# Shaping a minibinder against an archaeal DUF192 protein

A phenylalanine in a loop, just past a short helix rich in greasy side chains, marks this site on an archaeal DUF192 domain-containing protein. Facing it is a helical minibinder of 64 residues. All structures and binding effects here come from computation, not measurement.

The target, possibly one domain of the protein: MPHILKYNGMAIAENIEFARTVVSQTLGLMFRRHIPPGYAMVFVLRKPSSVNVHMLFMRFPIDVIFLNNEKKIAGLSRLNPWTGHKAMKNIKYVIETHAGSIERYDLSIGGQMEFEDI

The starting binder: FKNLTPEEREELLKELAFAFKGPMFAALKQINDTEGTRKEIEELPPEFGEVFMPLLEEYIKEQQ

This is the structural model for those sequences.
């Protein structure tokens, strides 16, 4: 059973890949040609940390959702390949998903994300 | 790695190392498991191992 990423009762991703290891968090979505429908990569940090998202070796734009320890949205950004970057503090989860998701699901700062953290 | 010349291969490895270092060091700081990371790297294709392993060793040296 795949995990589901929900926002306001809406399933925004049903094809979730968790990045928990050093190699997986280093690579992220680098070198991928595309991501499948309903896909999100969820970076799970051990504790709230300063994070810096770069778009080196990325082939397509993405939407990035930064969550605090309560899984509330602390930041939202659309990042383009190579030139995109964003840094934030006190972040527990980073979600990388299809560009356009922020508008499609009306994501907003302070909103509550729901998913099972494994 | 395609059939690159030695010079093209060396340049690509340098570019990957520059791109990987920041994210890798950040992940190492919060995961804090250098031996588990070493095992993970040893399971990668050799081309990625050539990039990741020197970076891991650099991180370990900086912790001393």
């Amino acid at each position: 059973m795949p995990h589901i990423l929900k926002y306001n009762g809406m399933a925004i991703a049903e094809n979730i890949e968790f990045a928990r290891t050093v190699v997986s968090q280093t690579l992220g979505l680098m070198f991928r040609r595309h991501i499948p429908p309903g896909y999100a990569m969820v970076f799970v940090l051990r504790k709230p940390s300063s994070v810096n998202v770069h778009m080196l070796f990325m082939r397509f734009p993405i939407d990035v959702i930064f969550l605090n320890n309560e899984k509330k949205i602390a930041g939202l950004s659309r990042l383009n390949p190579w030139t995109g970057h964003k840094a934030m503090k006190n972040i527990k989860y980073v979600i990388e998903t299809h560009a356009g998701s922020i508008e499609r699901y009306d994501l907003s700062i302070g909103g509550q994300m729901e998913f099972e953290d494994i | 790695f395609k059939n690159l010349t030695p010079e093209e291969r060396e340049e690509l490895l340098k570019e990957l190392a520059f791109a990987f270092k920041g994210p890798m060091f950040a992940a190492l700081k919060q995961i804090n498991d250098t031996e588990g990371t070493r095992k993970e790297i040893e399971e990668l294709p050799p081309e990625f191992g050539e990039v990741f392993m020197p970076l891991l060793e650099e991180y370990i040296k900086e912790q001393q």

Each candidate makes replacements in the current lead, the best binder so far, and is compared with it.

## L13→K and F48→I

What happens when L13, in helix 1 with no lasting target contact, becomes lysine, and F48, in helix 3 against target F31, becomes isoleucine?

The pair is predicted to improve binding, and the candidate becomes the current lead. Neither new residue holds a steady contact with the target, so the contacts leave the gain unexplained.

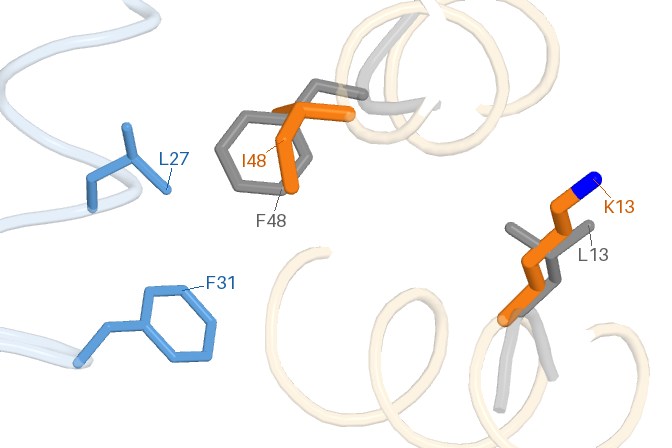
F48→I and L13→K, with old side chains in gray, new ones in orange, and target L27 and F31 in blue. Each close-up shows one of several predicted models, with close polar atoms joined by dashes; only those that persist from model to model count as bonds in the text.

## L44→F

Binder L44 sits in a loop and rests on target V23. How does phenylalanine fare there?

It is predicted to be severely damaging, so leucine stays. The ring reaches target L27 as well as V23, but binder A19 loses target L56. The extra bulk may shift how the binder sits.

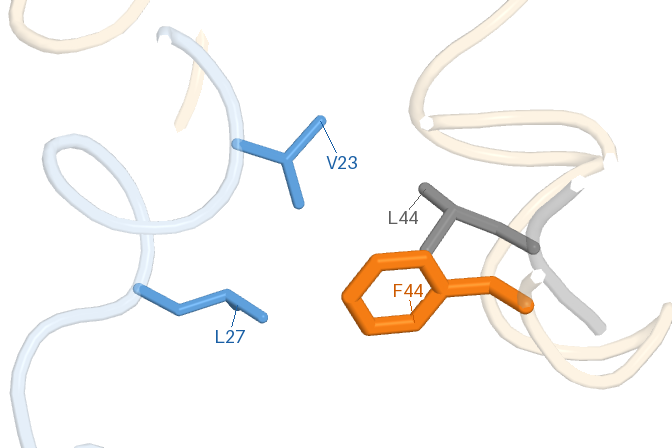
L44→F beside target V23 and L27.

## E15→A

What if E15, which only grazes target F57 from helix 1, is shortened to alanine?

This candidate is a better predicted binder and takes the lead. Alanine also just grazes F57, so no new contact explains the result. Its preference for helices may help in this particular sequence.

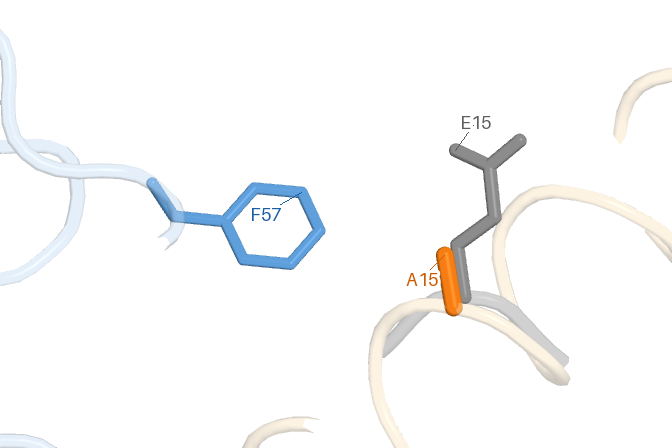
E15→A near target F57.

## A15→S and A27→L

In helix 1, A15 brushes target F57 and A27 lies against target V22. What comes of making them serine and leucine?

Together they are predicted to impair binding greatly, and both alanines remain. The leucine touches target V22 and Q25, but the serine has no steady contact, binder A19 loses target L56 and F57, and binder P23 loses target H54. Either replacement could be unseating the helix.

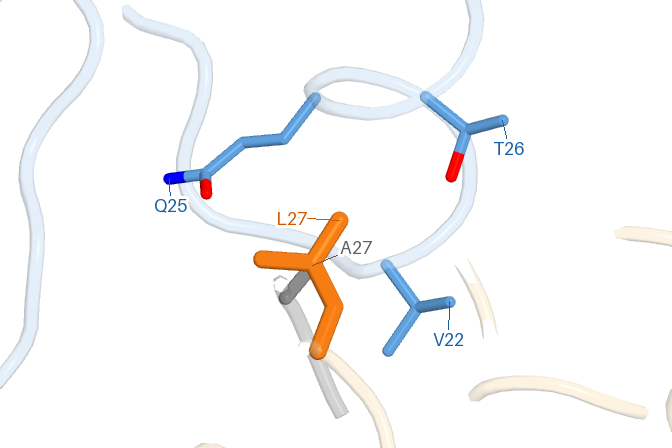
A27→L with target V22, Q25 and T26.

## Q30→R and L44→M

Q30 in helix 1 touches target L45 and hydrogen-bonds to target Q25 and the R46 backbone, while binder L44 meets target V23. How do arginine and methionine compare?

The candidate is a much poorer predicted binder and is dropped. Methionine keeps V23 and arginine keeps Q25 and L45, but the backbone bond disappears. Helix 1 also loses contacts with target H54, L56 and F57. Arginine may be too long here, though its effect is not isolated.

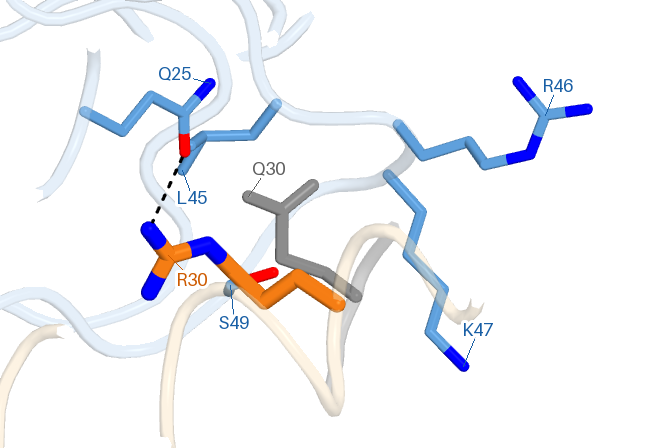
Q30→R among target Q25, L45, R46, K47 and S49.

## P23→H and A27→I

Suppose helix 1 trades P23, against target H54, for histidine, and A27, against target V22, for isoleucine. What follows?

The combination is predicted to be highly damaging, and the current lead stands. Histidine hydrogen-bonds to H54, both new residues reach target T26, and isoleucine adds target Q25. However, binder L12, A19 and M24 lose target F57, L56 and T26, respectively. Bulk in mid-helix may win local contacts at the expense of the wider fit.

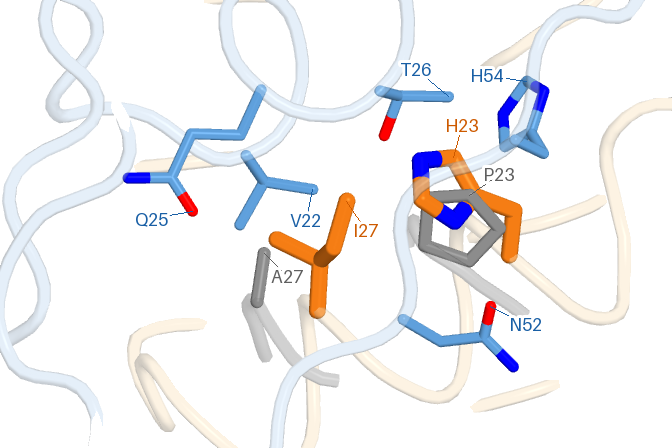
P23→H and A27→I facing target V22, Q25, T26 and H54.

## P23→L

What does leucine alone do in place of binder P23, the neighbor of target H54?

It is predicted to impair binding, so proline is retained. Leucine adds target T26 and binder F20 gains target F57, but binder L12, L16 and A19 lose target F57, F31 and L56, respectively. Although proline usually disturbs helices, its compact shape may suit this one.

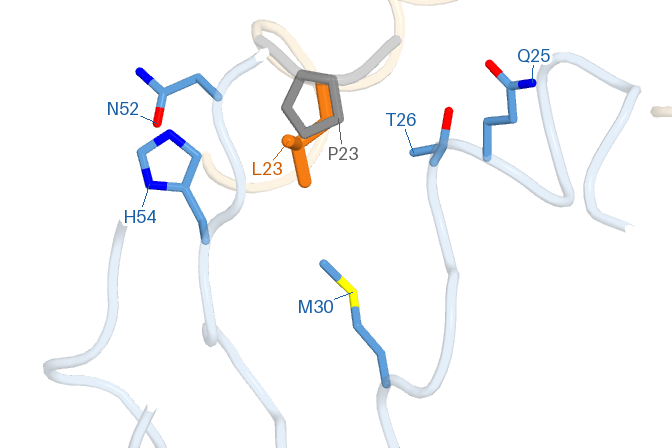
P23→L with target T26, M30 and H54.

## A15→M and F52→L

Binder A15 skims target F57, and F52 in helix 3 covers target V23, T26 and L27. What if they become methionine and leucine?

The result is a poorer predicted binder, and neither replacement is kept. Methionine settles against target F57 and W82, but leucine manages only a glancing touch of T26. Hydrogen bonds from binder Q30 to target Q25 and binder E40 to the target V23 backbone also go. Thinner packing at position 52 may outweigh the additions.

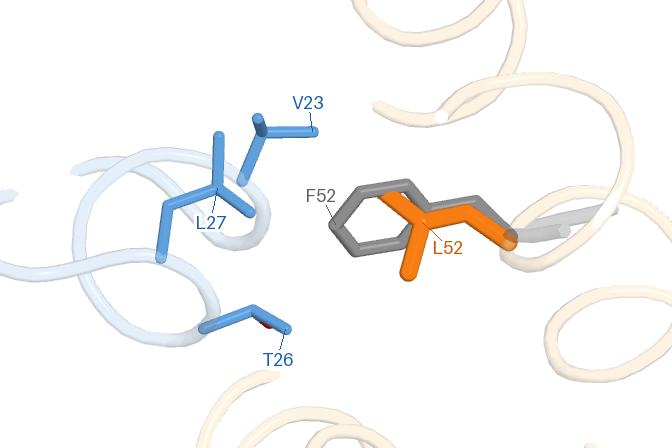
F52→L opposite target V23, T26 and L27.

## I31→H

How does histidine serve in place of I31, which leans on target T21 and V22 from helix 1?

This replacement is predicted to impair binding sharply and is discarded. Histidine keeps V22, loses T21, and hydrogen-bonds to target Q25 and the R20 backbone. Binder Q30 swaps its bond to Q25 for bonds to target S49 and the K47 backbone. Histidine's particular geometry may fit badly, but the contacts do not explain so large a loss.

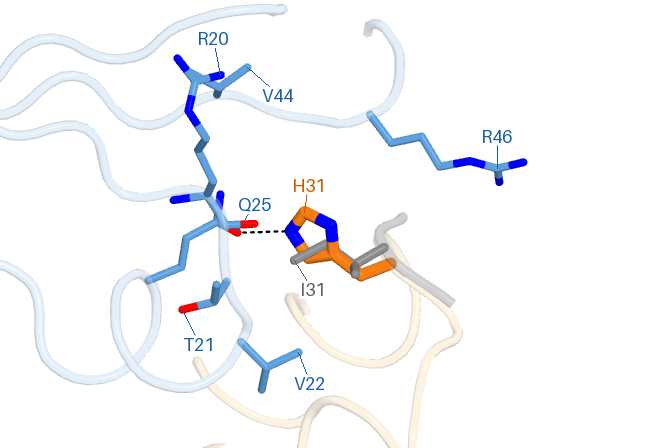
I31→H amid target R20, T21, V22 and Q25.

## A19→L

A19 in helix 1 nestles against target L56 and F57, its backbone hydrogen-bonded to target H54. What is the effect of leucine?

Leucine is predicted to be damaging, and alanine stays. Of those contacts only F57 survives, while binder L12 loses target F57 and binder L16 loses target F31. A small side chain probably lets the backbone approach closely enough to bond.

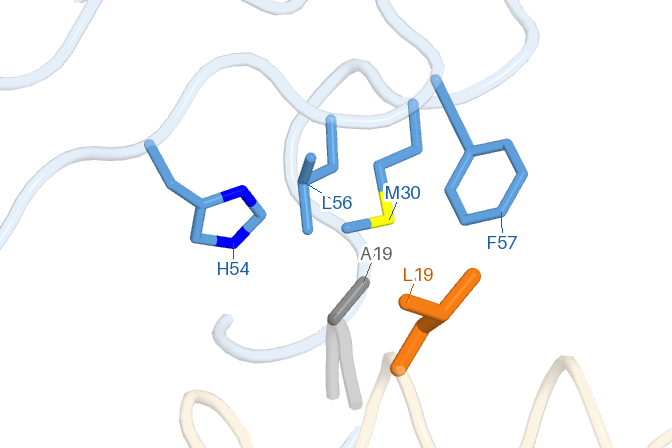
A19→L next to target M30, H54, L56 and F57.

## L12→Y and F52→M

What results when L12, in helix 1 against target F57, becomes tyrosine, and binder F52, across target V23, T26 and L27, becomes methionine?

The pair is predicted to be advantageous and enters the current lead. Both positions keep their partners, binder A15 closes on target F57, and binder I48 meets target F31. This packing may offset the lost contact of binder M24 with target V22 and the lost bonds from binder Q30 to target Q25 and binder E40 to the target V23 backbone. Neither replacement can be credited alone.

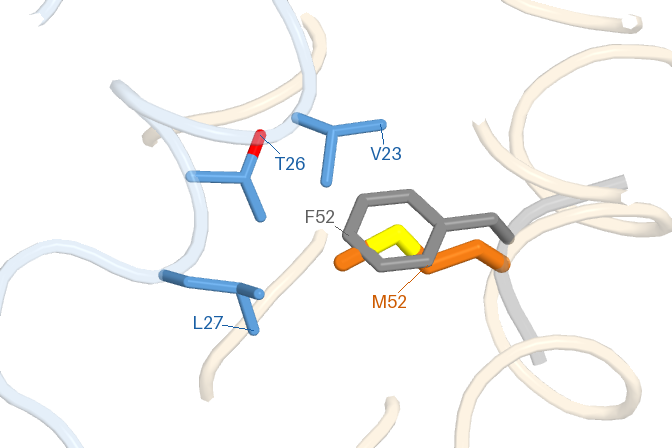
F52→M with target V23, T26 and L27.

## A15→G and I41→Y

Binder A15 now rests on target F57, while I41 in helix 2 scarcely reaches target V23. How do glycine and tyrosine perform?

They make a far poorer predicted binder, which is set aside. Tyrosine engages V23, but binder M52 loses it, binder E40 stops packing against target T21, and glycine only skims F57. Tyrosine may crowd its neighbors, or glycine may loosen helix 1.

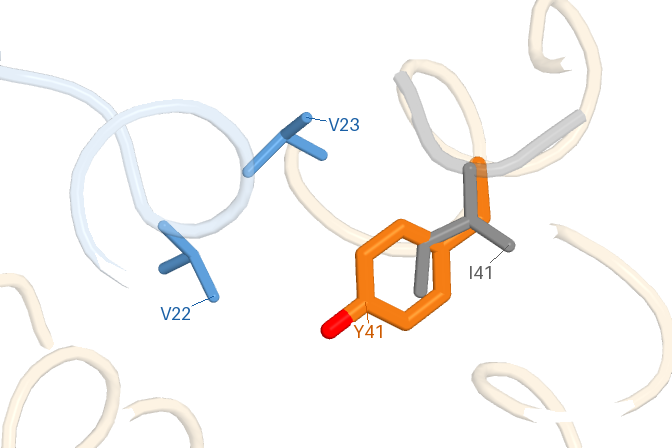
I41→Y near target V22 and V23.

## A27→S and E40→Q

Binder A27 touches target V22, and E40 in helix 2 lies against target T21 and V23, hydrogen-bonding to T21. What changes with serine and glutamine?

The pair is predicted to be tolerated, with no clear gain, so the current lead is unchanged. Serine adds a hydrogen bond to target Q25, glutamine keeps the packing but not the T21 bond, and binder M52 loses V23. Gains and losses may cancel.

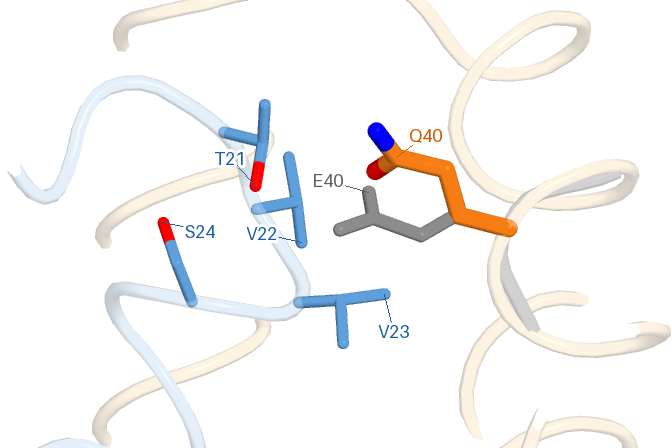
E40→Q alongside target T21, V22, V23 and S24.

## Y12→P and A19→I

Binder Y12 touches target F57, while binder A19 meets target L56 and F57 and bonds to target H54. What about proline and isoleucine in their places?

These replacements are predicted to be very damaging and are not adopted. Proline makes no lasting contact, and isoleucine keeps the packing without the backbone bond. Binder A15, F18 and P23 lose target F57, L56 and H54, respectively. A proline-distorted helix, crowding at position 19, or both could be responsible.

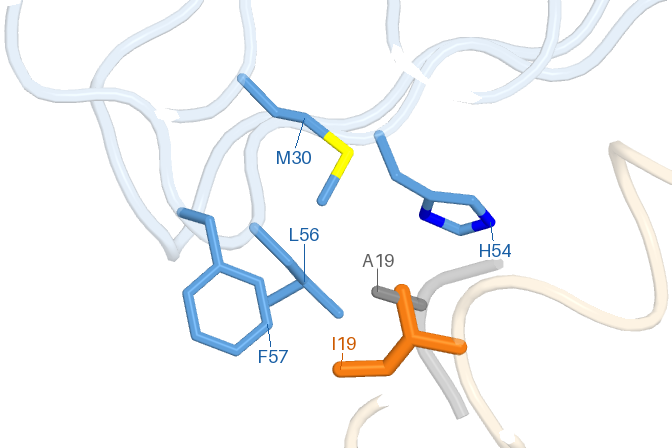
A19→I facing target M30, H54, L56 and F57.

## F1→M

F1, in the binder's opening loop, has no steady hold on the target. What does methionine do there?

It is predicted to improve binding and is carried forward. Methionine makes no steady contact either. Binder Q30 regains its hydrogen bond to target Q25, but the contacts do not show how position 1 would cause that.

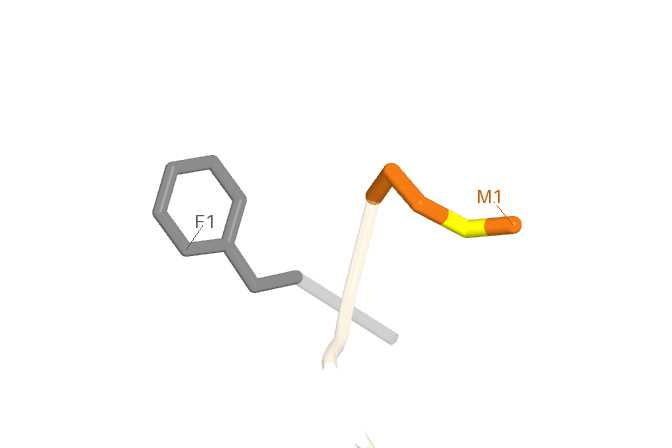
F1→M, with no target residue close enough to draw.

## A15→E

What happens if binder A15, lying against target F57, returns to glutamate?

Predicted binding is about the same, and the current lead keeps alanine. Glutamate also lies against F57, presumably through its carbon stem. Alanine's earlier advantage therefore seems to depend on the surrounding sequence.

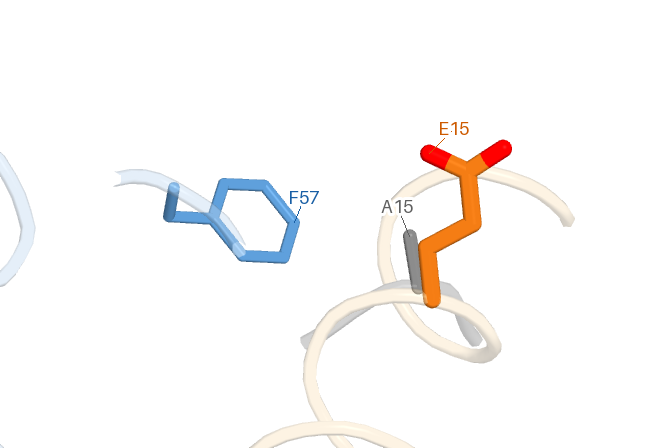
A15→E beside target F57.

## I31→Y

Binder I31 still contacts target T21 and V22. How does tyrosine compare?

Tyrosine is predicted to be tolerated, without displacing the current lead. It leaves those partners for target R20 and R46 and hydrogen-bonds to the target V44 backbone, while binder Q30 switches from target Q25 to S49. The new arrangement seems to compensate for the old.

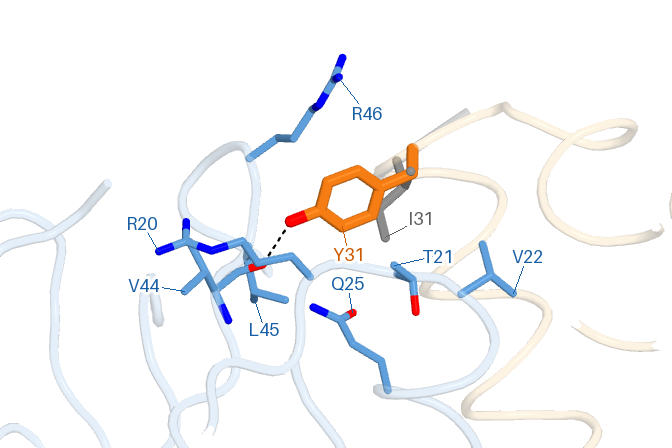
I31→Y among target R20, T21, V22, V44 and R46.

## I31→K

And what if lysine takes the place of binder I31 against target T21 and V22?

The candidate is a comparable predicted binder, so isoleucine remains. Lysine keeps both contacts, touches target R20 and bonds to its backbone. Binder Q30 loses target Q25 but gains bonds to target R46, K47 and S49. Since histidine, tyrosine and lysine all cost Q30 that bond, its loss alone cannot explain histidine's result.

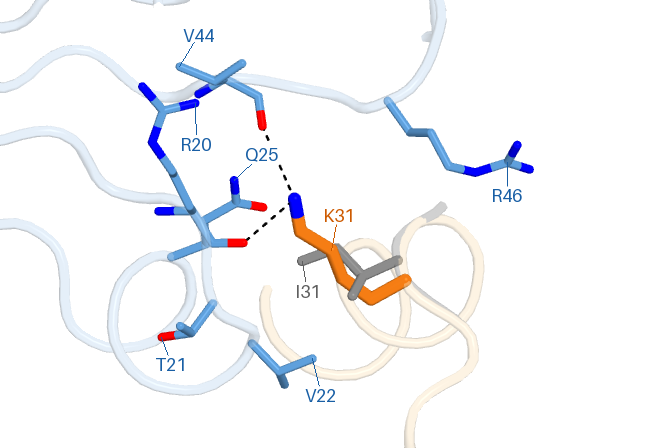
I31→K with target R20, T21, V22 and Q25.

## M24→F

M24 in helix 1 sits against target T26. What comes of phenylalanine here?

It is predicted to leave binding essentially unchanged, and methionine is kept. The ring adds target V22 and binder P23 gains T26, suggesting that extra contact here need not bring a benefit.

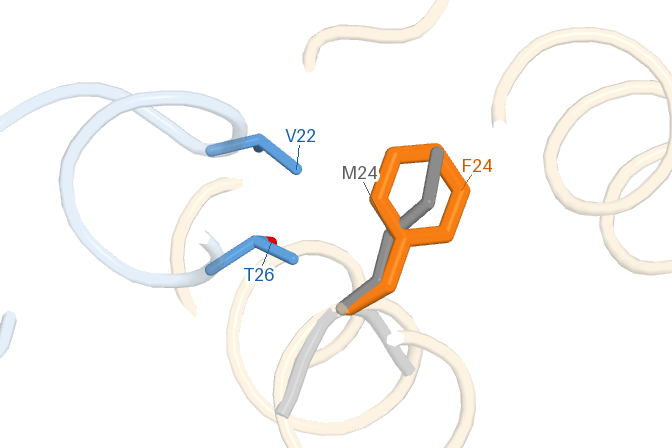
M24→F near target V22 and T26.

## The resulting design

The overall best carries F1→M, L12→Y, L13→K, E15→A, F48→I and F52→M, and is a far better predicted binder than the start, with a confidently modelled interface.

Its sequence: MKNLTPEEREEYKKALAFAFKGPMFAALKQINDTEGTRKEIEELPPEIGEVMMPLLEEYIKEQQ

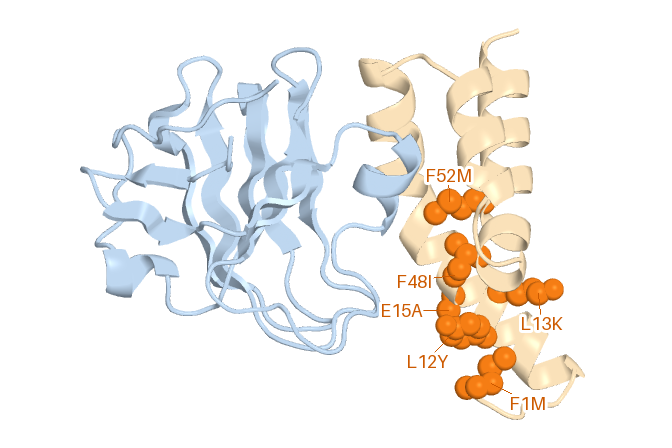
The whole final complex, with the target in pale blue, the binder in pale orange and side chains that differ from the start as orange spheres.

## What does this target want from a binder?

The predictions favor a close-fitting, largely hydrophobic helix. Binder Y12, A15, L16, F18 and A19 cover the target's L56 and F57 loop, while binder F20, never varied, spans target T26, L27, M30 and F31. Binder A27, L28, I31 and T37 surround target V22, and binder Q30 and E40 supply hydrogen bonds.

Along that helix, the predictions favor compact residues: alanine at 19, proline at 23, and probably alanine or serine at 27. Position 31 accepts isoleucine, tyrosine or lysine, and 24 accepts methionine or phenylalanine. Elsewhere in the binder, they favor leucine at 44 against target V23, and apparently methionine or phenylalanine at 52 to span target V23, T26 and L27.

They argue against leucine at binder positions 19 and 23, histidine at 31 and phenylalanine at 44. Bulk at 27 or 41, arginine at 30, proline at 12 and glycine at 15 are also suspect, though seen only in paired replacements. In these models, a larger side chain often gains a local contact while disturbing the fit farther along the interface.